# Substitutions in a minibinder against a PIN domain nuclease

A leucine at the end of an acidic helix marked this binding site, offering a nonpolar foothold among negative charges. It belonged to the target, a PIN domain nuclease from an alphaproteobacterial toxin-antitoxin system.

Target sequence: MKYVLDASAVLALLNGEAGAEHVIDKLTDAGMSTVNAIEVSSKLIDKGMTPELAWEALDLLEIPLHDLDVALARAAAALRNPTKSRGLSLADRACLALADREGAPALTADRNWADLDLPCPVEFIR

Starting binder, 70 residues: GLPLKFDFDGDNDGAELIFTPKELITSAIENLSDPGSDPEDLAELREMLRQLKSQFRRYKERKRREEARQ

In silico complex, binder last:
């Protein structure tokens, strides 16, 4: 796995937002945390999809999902202080912890990640 | 923005991508916001899901083969 996607990157692809082409280019080498999968599905439900169809929309991309195990949960918890000032969510920290564990950059559309002292490279899709 | 397109390797299905994930999601929201009383709409959406999933799978397989040849 060469890239870890956060929810905003996946949603950019699903919604055809700016940067979607960058996500497509990396899709064969990308994975994501199950916490970010919850966030993607939740956002689609908020737009009006049923829970079943929202999950199926995510699933069509066949992105490998990585469980939040105890080691990853501890790593994500340890990211609270470097991310608190910008309000990065639990899901954002799970993404960053997974990226760090895999030795891979995290892909995001969220510019609030810029200039933080993070344990992995961050690539902005737009 | 423009809809995303995927290359097909061609065969009898070398047709261009007919729709995008955005179009699928929009259709799901507009046509299934009610309790899903029209089974034909749901069946059509599930066929769109199947087609898109197949197209993404083919794209990934082709790209993996290209990388394996390097």
């Amino acid at each position: 796995m060469k890239y870890v996607l956060d929810a905003s990157a996946v949603l950019a692809l699903l919604n055809g937002e700016a940067g979607a082409e960058h996500v497509i280019d990396k899709l064969t080498d990308a994975g994501m945390s199950t916490v970010n999968a919850i966030e993607v599905s939740s956002k689609l439900i908020d737009k009006g999809m049923t829970p079943e169809l929202a999950w199926e929309a995510l699933d069509l991309l066949e992105i490998p999902l990585h469980d939040l195990d105890v080691a990853l949960a501890r790593a994500a918890a340890a990211l609270r202080n470097p991310t608190k000032s910008r309000g990065l969510s639990l899901a954002d920290r799970a993404c960053l912890a997974l990226a760090d564990r895999e030795g891979a950059p995290a892909l995001t559309a969220d510019r609030n990640w810029a200039d933080l002292d993070l344990p992995c490279p961050v690539e902005f899709i737009r | 923005g423009l809809p995303l397109k995927f290359d097909f390797d061609g065969d009898n299905d070398g047709a261009e991508l007919i729709f995008t994930p955005k179009e699928l999601i929009t259709s799901a929201i507009e046509n299934l916001s009610d309790p899903g009383s029209d089974p034909e709409d749901l069946a059509e959406l599930r066929e769109m899901l199947r087609q898109l999933k197949s197209q993404f799978r083919r794209y990934k397989e082709r790209k993996r083969r290209e990388e394996a040849r390097q």

Nothing was measured in a lab: every structure was a prediction, and every effect was judged from the computed interface.

That leucine, the target's L60, lay near its E56, D59 and E62. The binder's second helix ran along this stretch and on to the target's I24 and L27, while its first helix covered the target's L14 and M49. Each mutant was made from the template, meaning the best design up to that point.

## L to M at position 49, F to Y at position 56

Both substitutions fell in the binder's second helix, where L49 had rested against the target's E56 and F56 had sat among the target's L13, I24, L27, L60 and L61. The mutant was predicted to bind far worse and was dropped. It could not be placed reliably on the target. A tyrosine hydroxyl may have been costly in so nonpolar a patch, though the two effects were not separated.

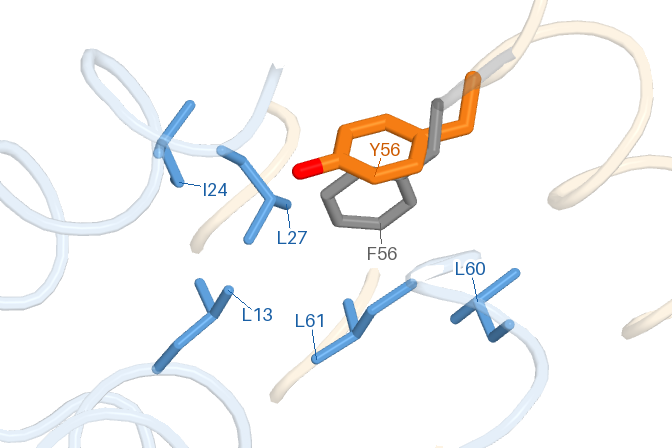
F to Y at binder position 56, with the old side chain gray, the new one orange, and the target's L13, I24, L27, L60 and L61 blue. Each close-up shows one of several predicted models, with close polar atoms joined by dashes; the text goes by what most predictions agree on, which may be fewer bonds.

## L to D at position 4, K to I at position 53

The binder's loop residue L4 had touched the target's A20 and I24. K53, in the second helix, had formed a salt bridge with the target's D59 and lain against its L60 and E62. The result was a predicted loss, so the template stayed. The binding geometry became uncertain, perhaps because one substitution put charge on a nonpolar contact and the other removed an ion pair.

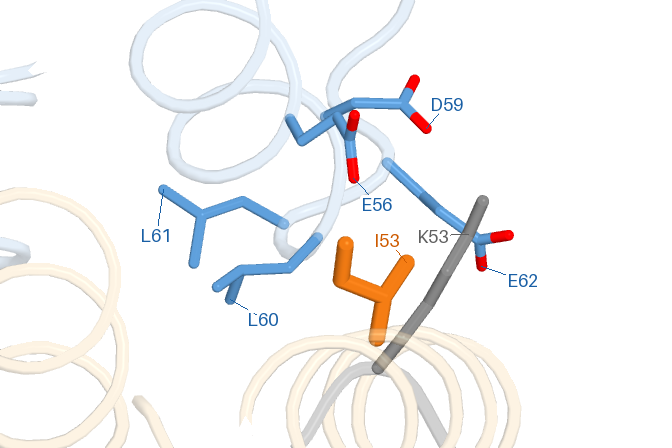
K to I at binder position 53, laid onto the template's pose beside the target's D59, L60 and E62.

## L to M at position 24, K to R at position 53

The binder's L24, in the first helix, had only grazed the target's L60, while K53 had paired with the target's D59. By the model, this mutant was less likely to bind, and it was set aside. M24 made no lasting contact, and R53 paired with the target's E62 instead. The binder shifted, and its K22 lost a backbone hydrogen bond to the target's L14. New packing on the target's L13, G16 and A20 apparently did not compensate.

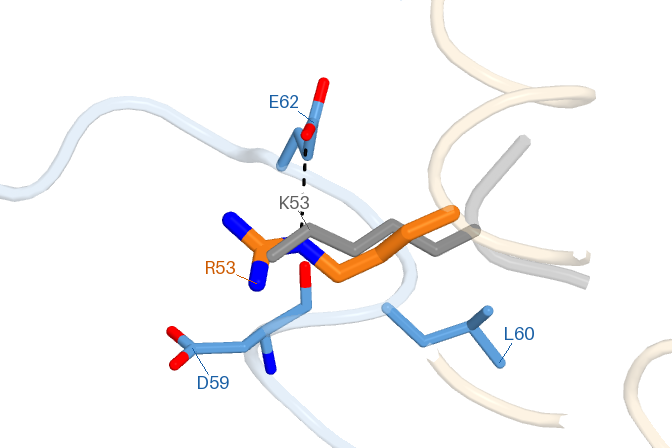
K to R at binder position 53, with the target's D59, L60 and E62.

## I to L at position 25, F to A at position 56

In the binder's first helix, I25 had leaned on the target's L14 and M49, while F56 had filled the patch around the target's L27 and L61. The pair was expected to reduce affinity sharply and was not kept. No dependable complex emerged. Alanine probably left much of the ring's space empty, although the leucine may have contributed.

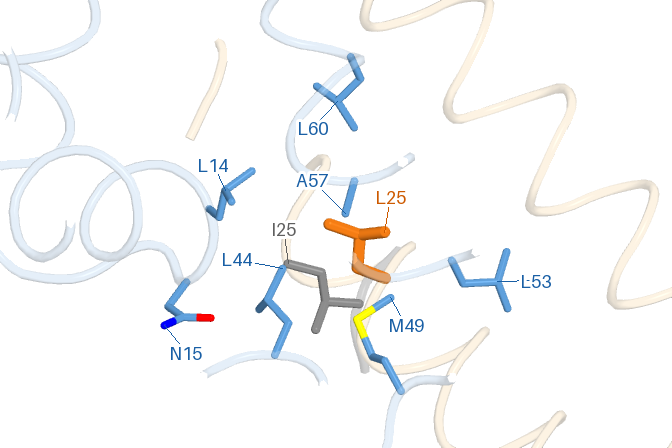
I to L at binder position 25, laid onto the template's pose near the target's L14, L44 and M49.

## L to I at position 32, L to F at position 42

These binder leucines, one from each helix, had both met the target's L53. Replacing them was predicted to destabilize the complex greatly, and the template stood. With no trustworthy placement, the cause was unclear. Isoleucine branches closer to the backbone and phenylalanine is bulkier, so either might have disturbed the shared contact.

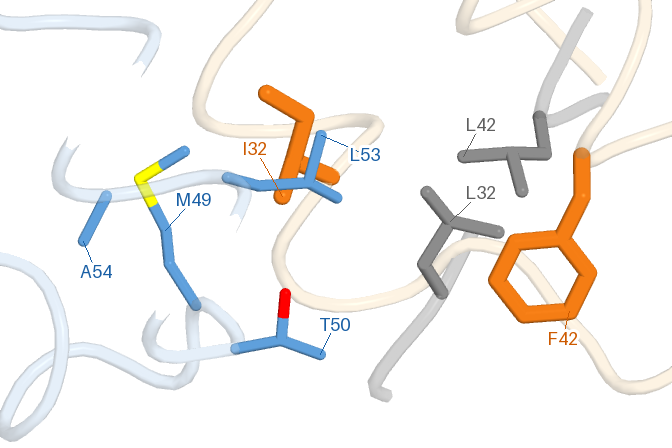
L to I at binder position 32 and L to F at position 42, laid onto the template's pose by the target's M49, T50, L53 and A54.

## I to T at position 29, F to A at position 56

The binder's I29, in the first helix, had covered the target's K47, G48 and M49, and F56 had occupied the leucine-rich patch. A large predicted loss followed, and neither substitution was retained. The mutant had no well-defined position on the target, plausibly because both helices gave up nonpolar surface at once.

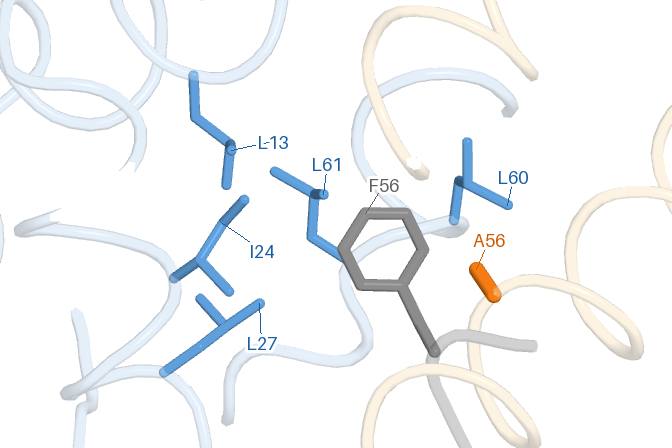
F to A at binder position 56, with the target's L13, I24, L27, L60 and L61.

## D to E at position 9, N to I at position 31

Neither the binder's D9, in a loop, nor its N31, in the first helix, had made a consistent contact with the target. The mutant was predicted to bind far better and became the template.

E9 and I31 also stayed off the target. Elsewhere, the binder's L49 gained contact with the target's L60, and its F56 lost the target's I24. These small changes did not explain the gain. One or both substitutions may have steadied the binder's own fold.

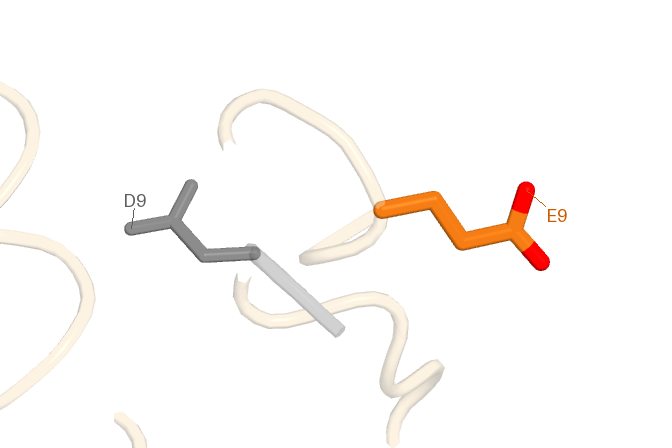
D to E at binder position 9, with the old binder laid onto the new pose and no target residue close enough to draw.

## I to L at position 25, I to T at position 29

In the new template, I25 had touched the target's L14 and M49, and I29 the target's K47 and M49. These substitutions were expected to reduce affinity and were discarded. L25 kept the same partners, but T29 only brushed its own, and the binder's L49 lost the target's L60. The smaller, more polar threonine may have covered the target's methionine poorly.

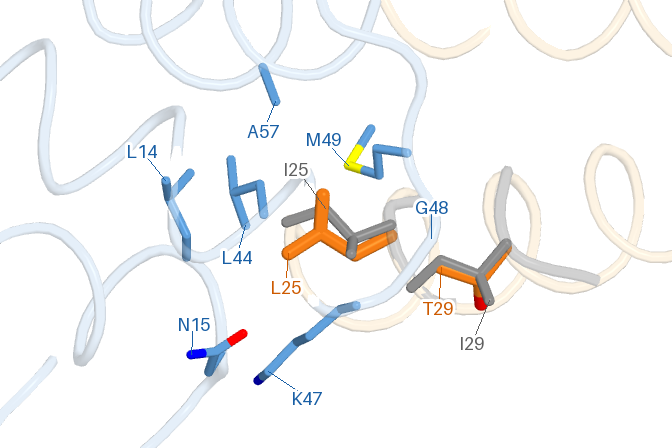
I to L at binder position 25 and I to T at position 29, with the target's L14, K47 and M49.

## I to W at position 29, K to N at position 53

The binder's I29 had lain against the target's K47 and M49, while K53 in this template had bridged to both D59 and E62 of the target. The model made this mutant much less likely to bind, leaving the template in place. It found no convincing arrangement. Tryptophan may have been too large, and the short, neutral asparagine could not form salt bridges.

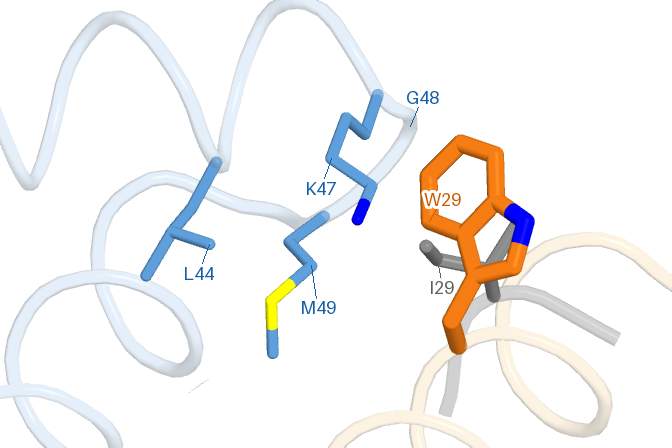
I to W at binder position 29, laid onto the template's pose beside the target's L44, K47, G48 and M49.

## I to L at position 25, Y to W at position 59

The binder's I25 had met the target's L14 and M49. Y59, in the second helix, had both rested on the target's I24 and hydrogen-bonded to its backbone. The mutant was predicted to bind much worse and was dropped. L25 held its contacts, though the binder's I29 lost the target's M49. W59 reached the target's I24 and L27 but made no hydrogen bond, suggesting that extra ring surface was a poor trade for the hydroxyl.

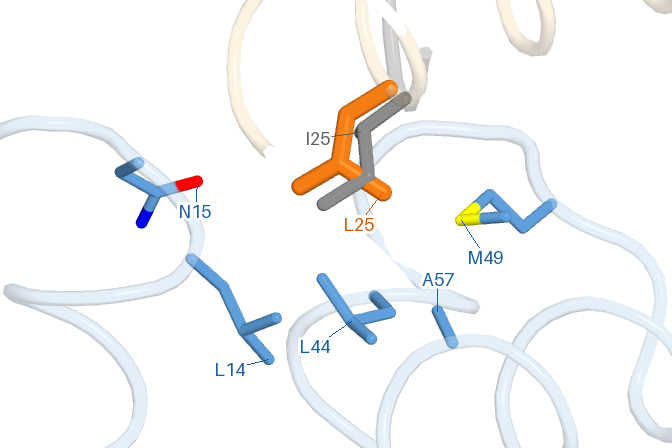
I to L at binder position 25, with the target's L14, M49 and A57.

## I to P at position 25, Y to H at position 59

Here the binder again gave up I25, on the target's L14 and M49, and Y59, on the target's I24. The predicted loss was large, and the template remained. No reliable binding geometry was found. Proline lacks a backbone amide hydrogen and may have distorted the first helix, while histidine was probably too short to reproduce tyrosine's hydrogen bond.

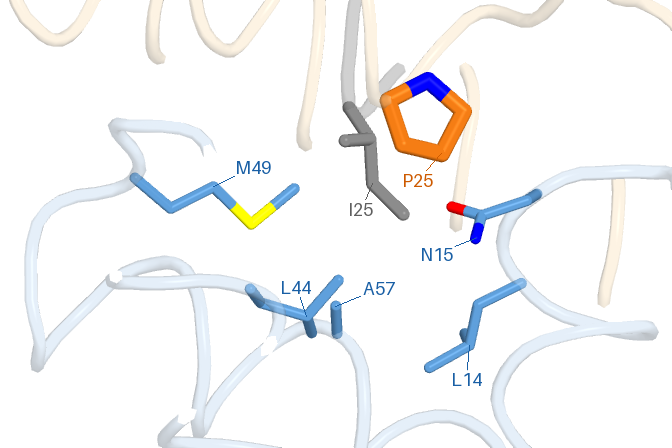
I to P at binder position 25, with the target's L14, M49 and A57.

## L to M at position 45, Y to E at position 59

Along the binder's second helix, L45 had touched the target's L53, and Y59 had held the target's I24. The substitutions were predicted to destabilize the complex severely and were not carried forward. The placement was too uncertain to read contacts from. Glutamate seemed the likelier cause, since its charged form cannot donate a hydrogen bond and would lie near the target's acidic D25.

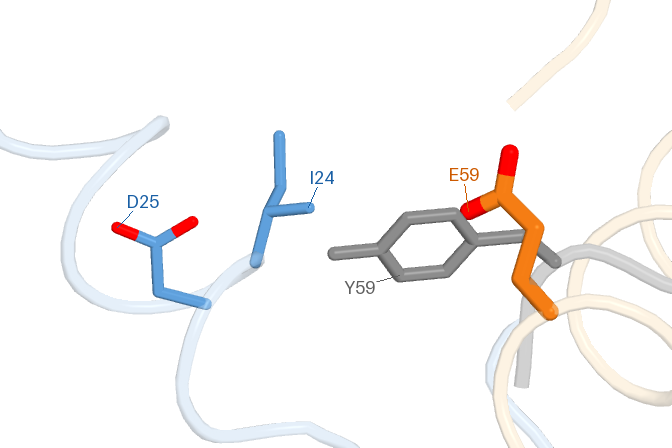
Y to E at binder position 59, laid onto the template's pose next to the target's I24 and D25.

## P to N at position 3, Y to V at position 59

The binder's loop residue P3 had skimmed the target's E21, and Y59 had bonded to the backbone of the target's I24. This mutant was far less likely to bind, by the model, and was set aside. Neither new residue kept a steady hold on the target. Valine's short reach and poor fit in helices could have accounted for the loss, though the loop may also have loosened without proline.

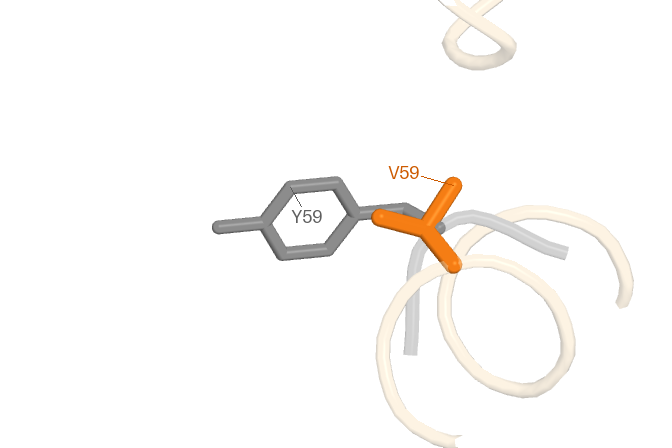
Y to V at binder position 59, with the old binder laid onto the new pose and no target residue near enough to draw.

## P to K at position 3, K to E at position 60

The binder's P3 had made only glancing contact with the target's E21. K60, in the second helix, had stretched over the target's L27 and T28 and hydrogen-bonded to the backbone of its L61 and E62. The pair was expected to reduce affinity greatly, so the template was unchanged. The complex was poorly defined. Lysine can donate hydrogen bonds to backbone carbonyls, whereas glutamate would probably have been repelled by them and by nearby acids.

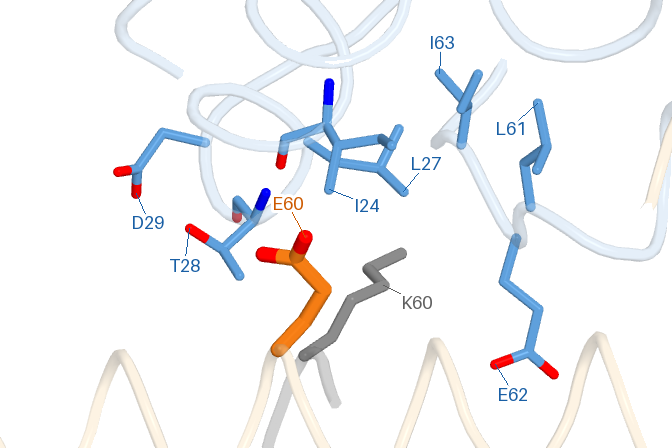
K to E at binder position 60, laid onto the template's pose among the target's L27, T28, D29, L61 and E62.

## L to W at position 49, K to R at position 53

The binder's L49 had sat against the target's E56 and L60, one turn from K53 and its salt bridges to the target's D59 and E62. The outcome was a large predicted loss, and the mutant was dropped. R53 kept both bridges. W49 spread over the target's M49, L53, E56 and A57 but left L60. The binder's L45 lost the target's L53, and its R46 lost a salt bridge to the target's E52, so the bulky ring may have crowded its neighbours.

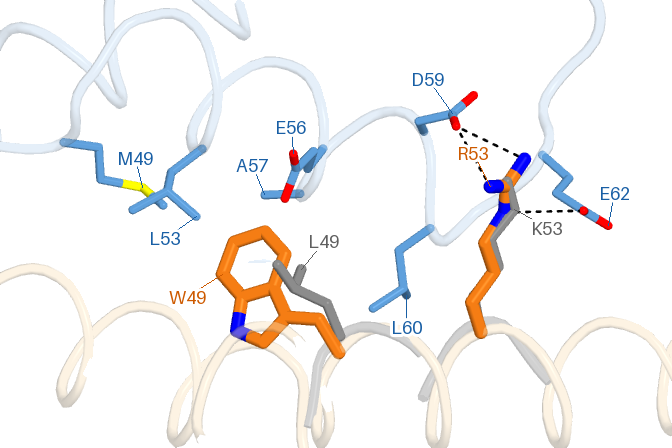
L to W at binder position 49 and K to R at position 53, with the target's L53, E56, D59, L60 and E62.

## L to Y at position 32, Y to L at position 59

The binder's L32 had nestled against the target's M49, T50 and L53, and Y59 had engaged the target's I24. The mutant was predicted to bind worse and was not kept. Y32 retained the target's T50 and L53, but both it and the binder's I29 lost the target's M49. L59 still touched the target's I24, without the hydrogen bond. Either the missing bond or the thinner packing could have been responsible.

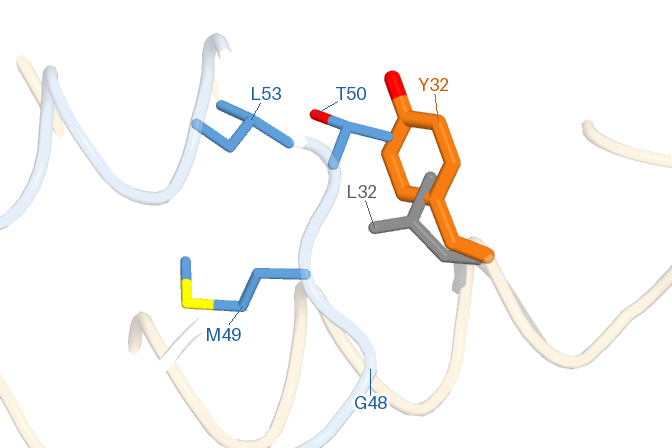
L to Y at binder position 32, with the target's G48, M49, T50 and L53.

## N to L at position 12, L to M at position 49

The binder's loop residue N12 had had no regular partner on the target, while L49 had contacted the target's E56 and L60. Together the substitutions were expected to enhance affinity, and this mutant became the template.

L12 stayed off the target. The binder's M49 kept both partners and added the target's A57, while its R57 settled against the target's E62 and its L45 lost the target's L53. Flexible, unbranched methionine may have fitted this surface more closely, but an effect of L12 was not excluded. The same methionine had appeared in the first mutant, which pointed to the tyrosine as the likelier problem there, albeit on a different template.

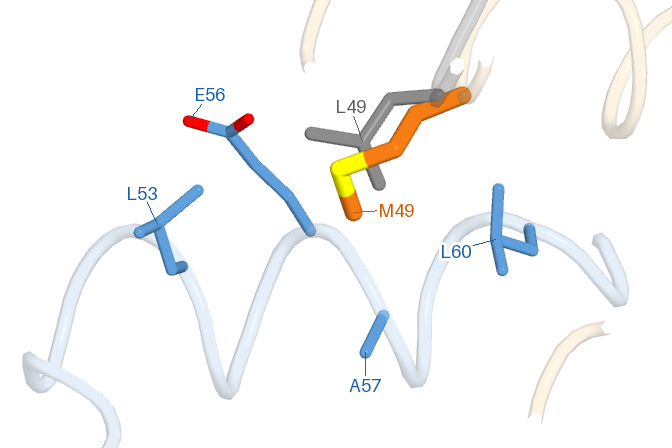
L to M at binder position 49, with the target's L53, E56, A57 and L60.

## I to L at position 25, T to R at position 26

In this template, I25 had reached the target's L14, M49 and A57, while its neighbour T26 had made no stable contact. The substitutions were predicted to destabilize the complex and were discarded. L25 lost the target's A57, and R26 found no partner. The binder's I29 lost the target's M49, and the binder's own M49 traded the target's L60 for L53. Leucine's different branching may have unsettled this cluster.

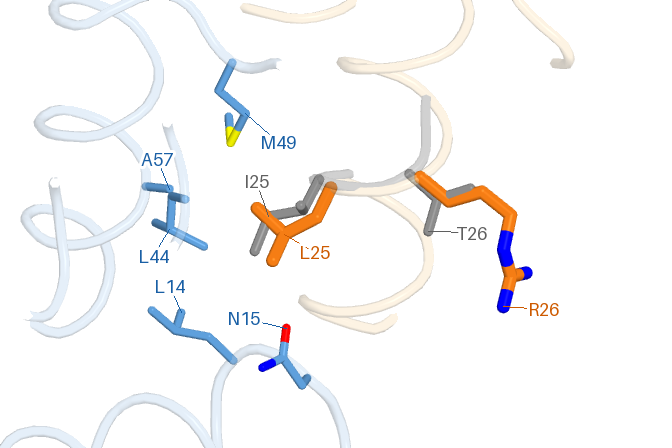
I to L at binder position 25 and T to R at position 26, with the target's L14, M49 and A57.

## F to Y at position 19, I to T at position 29

The binder's F19, in a loop, had not consistently touched the target, whereas I29 had covered the target's K47 and M49. A predicted loss left the template as it was. Y19 gained no contact, and T29 met the target's K47 and G48 but not M49. Reduced nonpolar cover was again a plausible cause, though the new hydroxyl at position 19 might have affected the binder's fold.

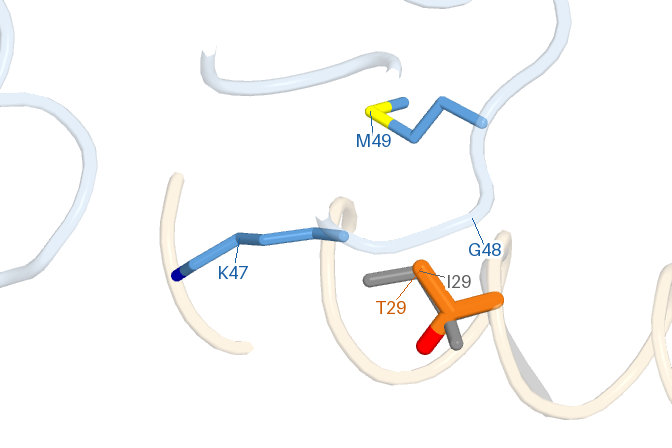
I to T at binder position 29, with the target's K47, G48 and M49.

## The final design: substitutions at positions 9, 12, 31 and 49

The best design carried D to E at position 9, N to L at position 12, N to I at position 31 and L to M at position 49. It was predicted to bind far better than the starting binder, and its interface was modelled with confidence.

Final sequence: GLPLKFDFEGDLDGAELIFTPKELITSAIEILSDPGSDPEDLAELREMMRQLKSQFRRYKERKRREEARQ

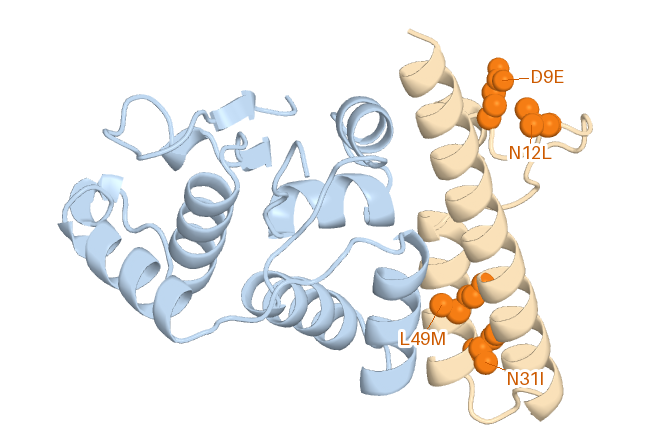
The whole final complex, with the target pale blue, the binder pale orange, and side chains that differ from the start as orange spheres.

## What the predictions favored

The predictions favored closely fitted nonpolar side chains along the binder's helices. Isoleucines at positions 25 and 29 and leucine at 32 surrounded the target's M49, methionine at 49 lay against the target's A57 and L60, and phenylalanine at 56 met the target's L27 and L61.

Beside these, the favored design answered acids with positive charge and exposed backbone with hydrogen-bond donors. The binder's R46 paired with the target's E52 and E56, K53 with the target's D59 and E62, and R57 with the target's E62. The binder's Y59 and K60 each combined packing with hydrogen bonding to the target's backbone. Positions off the interface also appeared to matter, since three of the four retained substitutions made no steady target contact.

Because substitutions always came in pairs, preferences at single positions remained inferences. Still, every mutant altered at binder position 25, 29, 32, 53, 56, 59 or 60 was predicted to bind worse, even with swaps as mild as I to L or K to R. The predictions argued against tryptophan at 29 or 49, smaller or more polar residues at 29 or 56, acids at 59 or 60, and giving up the tyrosine's hydrogen bond at 59.